Side-chain replacements in a nanobody against a hemerythrin-like protein

The target is a hemerythrin-like domain-containing protein from Candidatus Lambdaproteobacteria bacterium RIFOXYD2_FULL_50_16.

Target sequence: MDIGWDESLATGIKSIDDEHQRLFGYIADLETALSKGKSKEVLTPIFDGLLEYTLFHFGHEEQLFSQYQYANSSQHLALHDLFITNMKALRSKFDSKGNFGVASDLLNFLTQWLIDHILGEDEKYLPLFEEKGVK

Starting nanobody, numbered sequentially: DVQLVESGGGLVQPGGSLRLSCAASESIASIYLVAWYRQGPGEQRELVAVIFSKGFIFYADSVKGRFTISRDNAKNMVYLLMSNLRPEDTAVYYCNRSRRGPWGQGTQVTVSS

Computed backbone of the complex, before any changes:
């Protein structure tokens, strides 16, 4: 099942929305490569790009949480750490086994995580950022 | 412009079931997603389930395997079938197409032993 960026996913904060659009781009690239049966050598840079960009995005969110003193920031940061731990574990499994089953599990994990990140956890900070006029 | 109205809440025993309804004022066939959220006393609103227009479905880990989201485009309805309910599922449930609002009044679900 394909999902992509839509206005209904927007936070209203342009820099965050741009980053979320980019994350959907990496997931779309991964899905396309898997559907075409691309090799581990093609898939690996997509995974690496996604992880690197996710770390950048997490850093940006953490900076905003500090700047505006988001009360639940420690809970949100713990979810960032959990994602990183899970991603590294799945990446290690992919490196050692490297079949479509493992890559499909990784795609499913990333898709589920991104939905929960955008619609679930990011939703919790929006009332504060709206109050503070963050754009 | 689409108004979404929640209904179907109530009081239920642990292990019981309820079916929530989300009625749309216009066609839901063109709506990219409909999401159920819930908010317990003193808690932040949390995501429960999402159904996308192309059929992709997300469930929060806390409800996966117990809740089922579905849509009926002909009736402009989205449903949340809640099974094996637990006290921690007690909350006001909301459906929404955009997390920025506006939010409806919600429908109260109370799971009490």
């Amino acid at each position: 099942m394909d999902i992509g960026w839509d206005e209904s996913l927007a936070t209203g904060i342009k820099s965050i929305d741009d980053e979320h659009q980019r994350l959907f781009g990496y997931i779309a690239d991964l899905e396309t490569a898997l559907s075409k049966g691309k090799s581990k050598e093609v898939l690996t840079p997509i995974f690496d790009g996604l992880l690197e960009y996710t770390l950048f995005h997490f850093g940006h969110e953490e900076q905003l949480f500090s700047q505006y003193q988001y009360a639940n920031s420690s809970q949100h940061l713990a979810l960032h750490d959990l994602f990183i731990t899970n991603m590294k574990a799945l990446r290690s499994k992919f490196d050692s086994k490297g079949n479509f089953g493992v890559a499909s599990d990784l795609l499913n994990f990333l898709t589920q995580w991104l939905i929960d990140h955008i619609l679930g956890e990011d939703e919790k900070y929006l009332p504060l950022f709206e109050e503070k006029g963050v754009k | 412009d689409v108004q979404l109205v929640e209904s179907g809440g109530g009081l239920v025993q642990p292990g019981g079931s309820l079916r929530l309804s989300c009625a749309a004022s216009e066609s839901i066939a063109s709506i990219y997603l409909v999401a159920w959220y819930r908010q317990g006393p003193g808690e932040q609103r949390e995501l429960v389930a999402v159904i996308f227009s192309k059929g992709f479905i997300f469930y929060a880990d806390s409800v996966k395997g117990r809740f089922t989201i579905s849509r009926d485009n002909a009736k402009n309805m989205v449903y949340l079938l809640m099974s094996n309910l637990r006290p921690e599922d007690t909350a006001v449930y909301y459906c929404n197409r955009s997390r920025r609002g506006p939010w409806g009044q919600g429908t109260q679900v109370t799971v009490s032993s």

All structures and binding outcomes here are computed predictions, not measurements.

Trial 1 grafts K54M+R99H onto the starting nanobody and is predicted to loosen its grip sharply. In CDR2, K54 only grazes target D2, whereas R99 in CDR3 lies against target T11, I118, L119, E123 and L126. The variant has no reliable pose. Losing the long, charged arginine is the likelier cause, though the replacements are not separated.

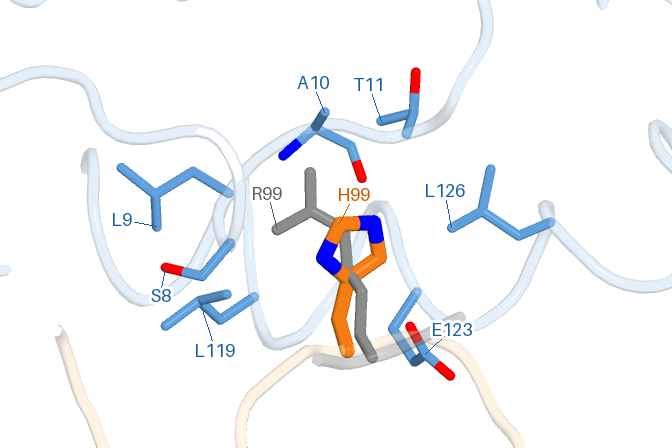
R99H overlaid on the earlier pose near target T11, L119 and E123, with the old side chain gray, the new one orange and target residues blue. Here and below, any dashes link polar atoms that lie close in one sampled model; only those that persist from model to model count as bonds in the text.

In trial 2, A29S+V34I likely ties on binding with the current lead, still the starting design. Neither CDR1 position holds a steady target contact before or after, which may explain the tolerance. The pair is dropped.

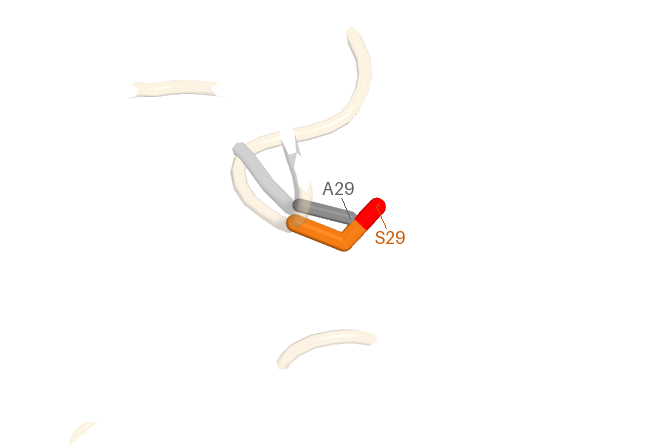
A29S, with no target residue close enough to draw.

In trial 3, the G55A+I57L variant loses heavily on predicted affinity. In CDR2, G55 has no lasting target contact and I57 just brushes target Q112, yet the variant cannot be placed confidently. The contacts do not explain this; the loop's shape may depend on glycine's flexibility or isoleucine's branching.

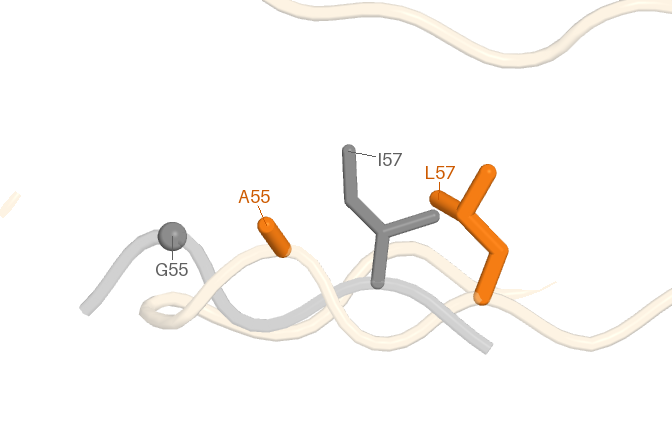
G55A+I57L, with no target residue within drawing range.

Trial 4 adds Y32V+R97Q and greatly weakens the modeled grip. Y32 in CDR1 hydrogen-bonds to the backbone of target G4 and rests against D6 and L9; the shorter valine keeps only D6. CDR3 position 97 skims target S8 either way. The contacts point to the tyrosine, although losing arginine's charge could also matter.

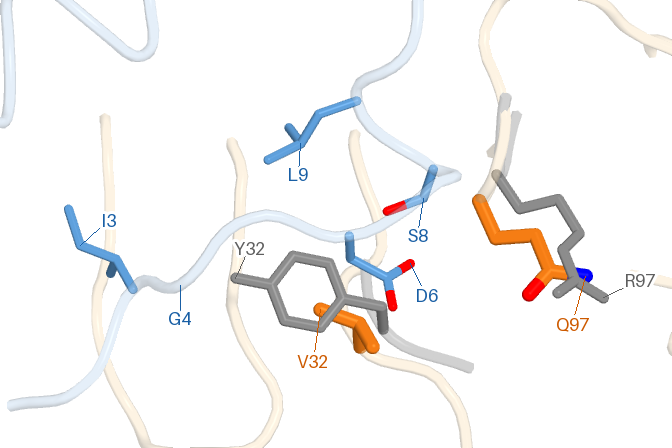
Y32V+R97Q beside target G4, D6, S8 and L9.

In trial 5, R100F likely loses on binding. The CDR3 phenylalanine keeps arginine's contact with target T11 and adds A10, while binder Y32 and F52 also gain packing. However, framework Y37 loses its hydrogen bond to the target L119 backbone and its contact with E123, and framework Q44 loses its bond to target N72. Extra packing apparently does not compensate.

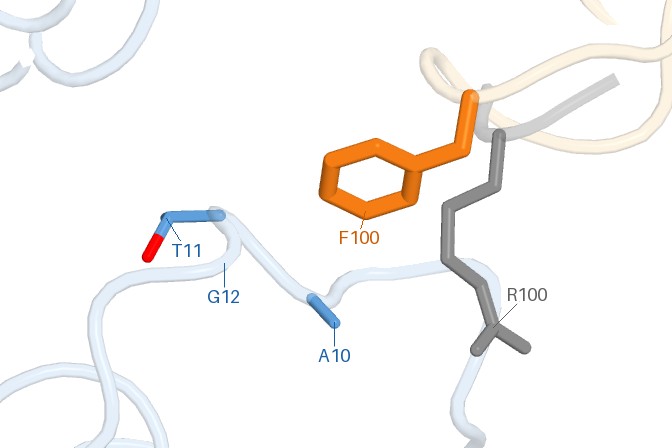
R100F near target A10, T11 and G12, with the old binder overlaid on the new pose.

In trial 6, the Y32L+I57F variant falls far behind on computed affinity and has no dependable pose. Leucine cannot supply tyrosine's hydrogen bond to target G4, and phenylalanine adds bulk at a position that scarcely reaches target Q112. Either could be responsible.

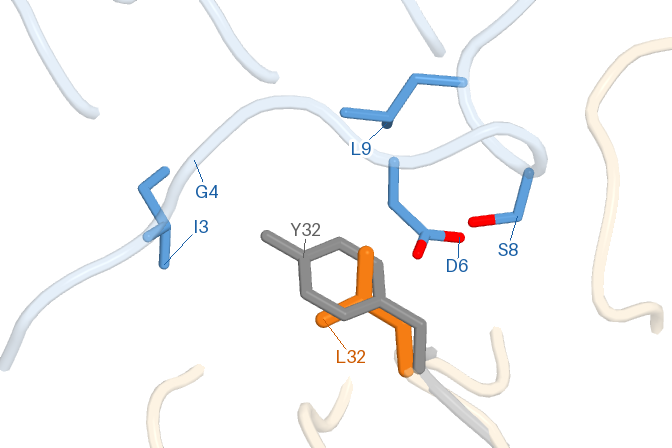
Y32L overlaid on the earlier pose near target G4, D6 and L9.

Trial 7 grafts on Y32F+L33V, which is expected to loosen the grip. F32 sits against target G4, D6 and L9 but lacks the hydrogen-bonding hydroxyl. Also in CDR1, V33 only grazes target S8 and L9, where leucine fits closely. Binder Y37, F56 and R99 each shed packing, though F56 gains target D2. The loss is milder than with the valine or leucine variants at 32, suggesting the ring helps, but the partner replacements differ.

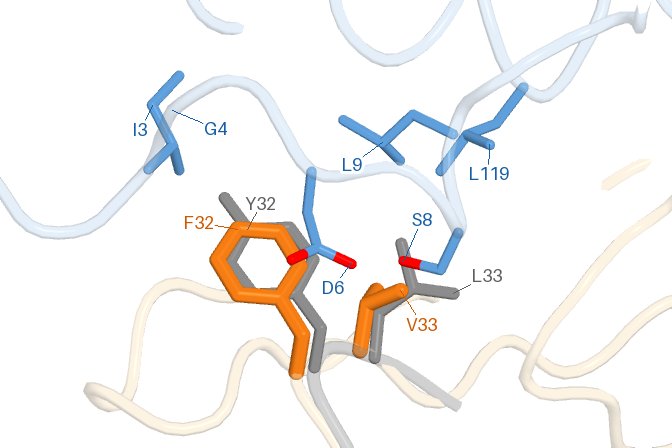
Y32F+L33V near target G4, D6, S8 and L9.

In trial 8, F58P likely loses on binding by a wide margin. The CDR2 phenylalanine covers Q112, I115 and D116 on a target helix, all of which proline hardly reaches, and binder Y32 loses target L9. This single replacement suggests the ring matters, though proline may also distort the backbone.

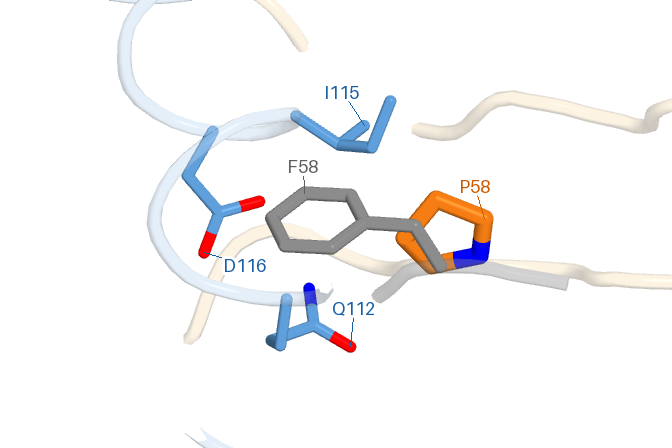
F58P facing target Q112, I115 and D116.

In trial 9, the R97V+R99Y variant loses badly on predicted affinity. V97, like arginine, brushes target S8. Y99 retains arginine's packing partners and hydrogen-bonds to the backbone of target L9, A10 and T11. Elsewhere, binder L33 loses target L9, Y37 loses E123, and Q44 loses its bond to the K124 backbone. Removing two positive charges against an acidic target may outweigh the local gains.

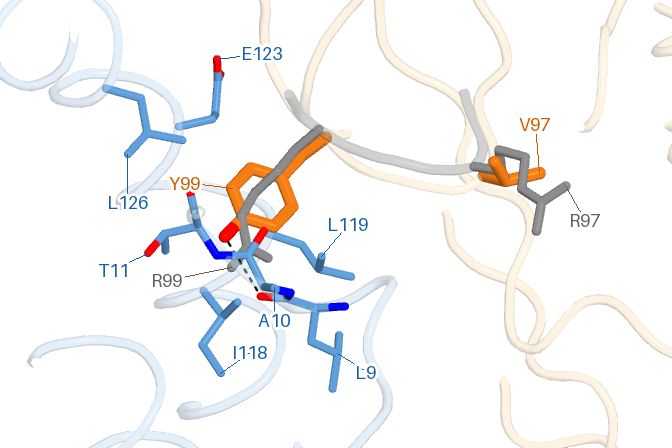
R97V+R99Y near target L9, A10, T11, I118 and E123.

Trial 10 adds F58W+R100I and slackens the modeled grip. W58 hydrogen-bonds to target D116 and reaches L119 and G120, but leaves Q112 and I115. I100 touches target T11 and G12, and the binder R97 backbone bonds to target S8. Binder Y32 loses target L9, and Y37 loses its L119 bond and E123 contact, as it does with R100F. Either replacement may shift the binder unfavorably.

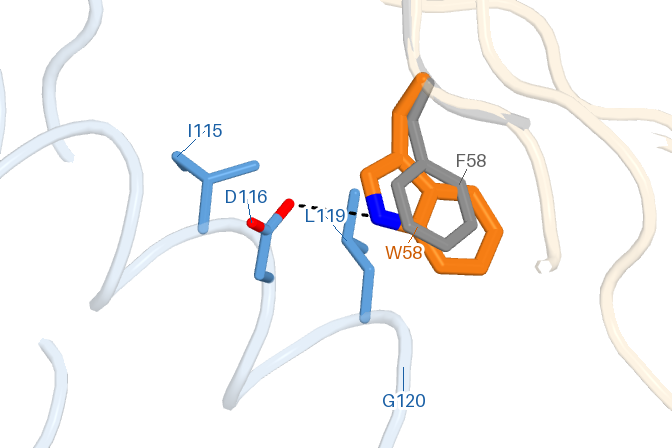
F58W near target I115, D116, L119 and G120, with the old binder overlaid on the new pose.

In trial 11, K54R+F56Y likely wins on binding. R54 settles against target D2, which lysine only grazes. Its CDR2 neighbor Y56 keeps phenylalanine's contacts with target I3, T111 and I115, trades M1 for D2, and adds a hydrogen bond to Q112. Binder R99 loses target L119. Tyrosine plausibly suits a hydrophobic patch with a polar rim. Both replacements enter the current lead.

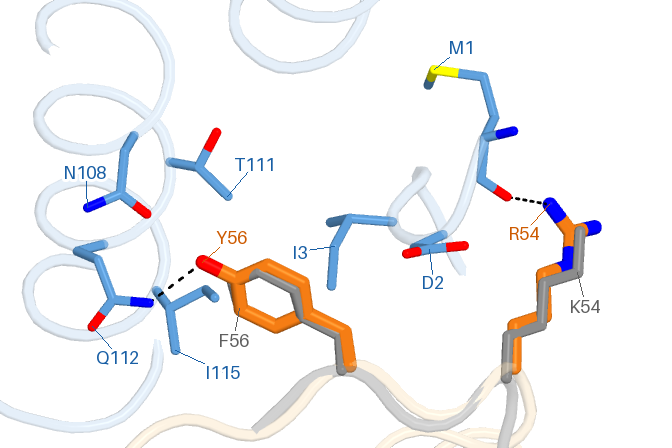
K54R+F56Y near target D2, I3, T111, Q112 and I115.

In trial 12, the R99S variant loses heavily on expected affinity. In the current lead, R99 hydrogen-bonds to the backbone of target L9, A10 and I118 and lies against A10, T11, I118, E123 and L126. With serine, no convincing pose emerges. This isolates position 99 and, alongside the histidine and tyrosine variants, suggests a need for both reach and positive charge.

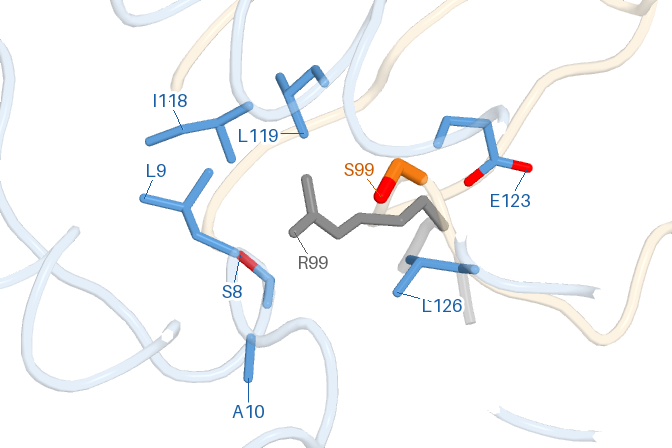
R99S overlaid on the earlier pose near target L9, A10, I118 and E123.

Trial 13 grafts on R54K+S98V and leaves the predicted grip about unchanged. Lysine now meets target D2 as arginine does. In CDR3, V98 gives up serine's faint contact with target S8, and binder R100 loses T11. The tie hints that Y56 supplies most of the trial 11 gain, though offsetting effects are possible. The current lead keeps R54 and S98.

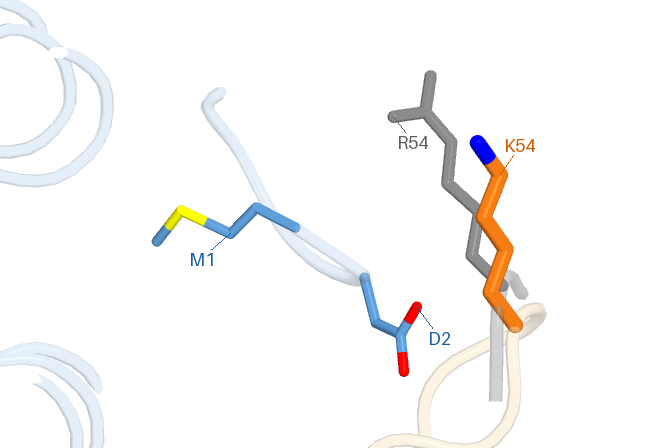
R54K beside target M1 and D2.

In trial 14, F52Y likely loses on binding, and by a lot. F52 in CDR2 nestles against target I3 and I115, while the tyrosine variant has no trustworthy pose. The added hydroxyl probably finds neither room nor a polar partner between these isoleucines.

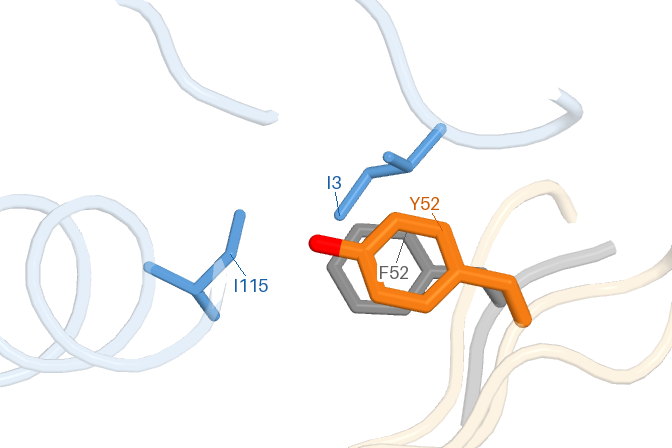
F52Y beside target I3 and I115.

In trial 15, the S98G variant wins on predicted affinity and becomes the current lead. Serine and glycine both merely skim target S8, so their contacts do not explain the gain. Glycine may let CDR3 position the neighboring arginines better.

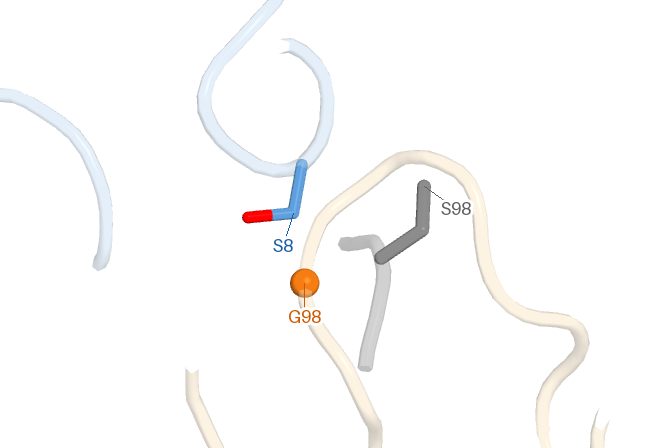
S98G beside target S8.

The best design overall carries K54R+F56Y+S98G. It has a confidently modeled interface and is predicted to bind better than the start.

Final sequence: DVQLVESGGGLVQPGGSLRLSCAASESIASIYLVAWYRQGPGEQRELVAVIFSRGYIFYADSVKGRFTISRDNAKNMVYLLMSNLRPEDTAVYYCNRGRRGPWGQGTQVTVSS

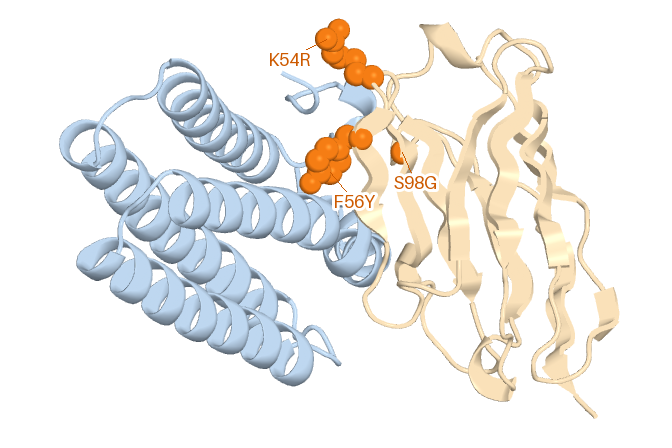
The final complex, with the target pale blue, the binder pale orange and side chains that differ from the start as orange spheres.

The predictions favor a binder that covers the target's hydrophobic residues and meets the surrounding acids with positive charge. In CDR2, they favor F52 against target I3 and I115, Y56 over the same patch with a hydrogen bond to Q112, and F58 along Q112, I115 and D116. In CDR1, they favor Y32 bonding to the target G4 backbone and L33 against L9. Binder Y37, L47 and V50 surround target L119, and Q44 bonds to N72 and the K124 backbone, though none of these is varied.

In the final model, binder R99 bonds to the backbone of target S8 and L9 and forms a salt bridge with D122, while R100 pairs with target E7 and R54 with D2. Lysine also appears acceptable at 54, and glycine is preferred at 98.

The predictions argue against replacing R99 or R100 with uncharged residues, adding a hydroxyl at 52 or putting proline at 58. Variants that alter Y32, G55, I57 or R97 also fare poorly, though always with a second replacement. New contacts at a replaced residue are no guarantee of better predicted binding, especially when hydrogen bonds elsewhere give way.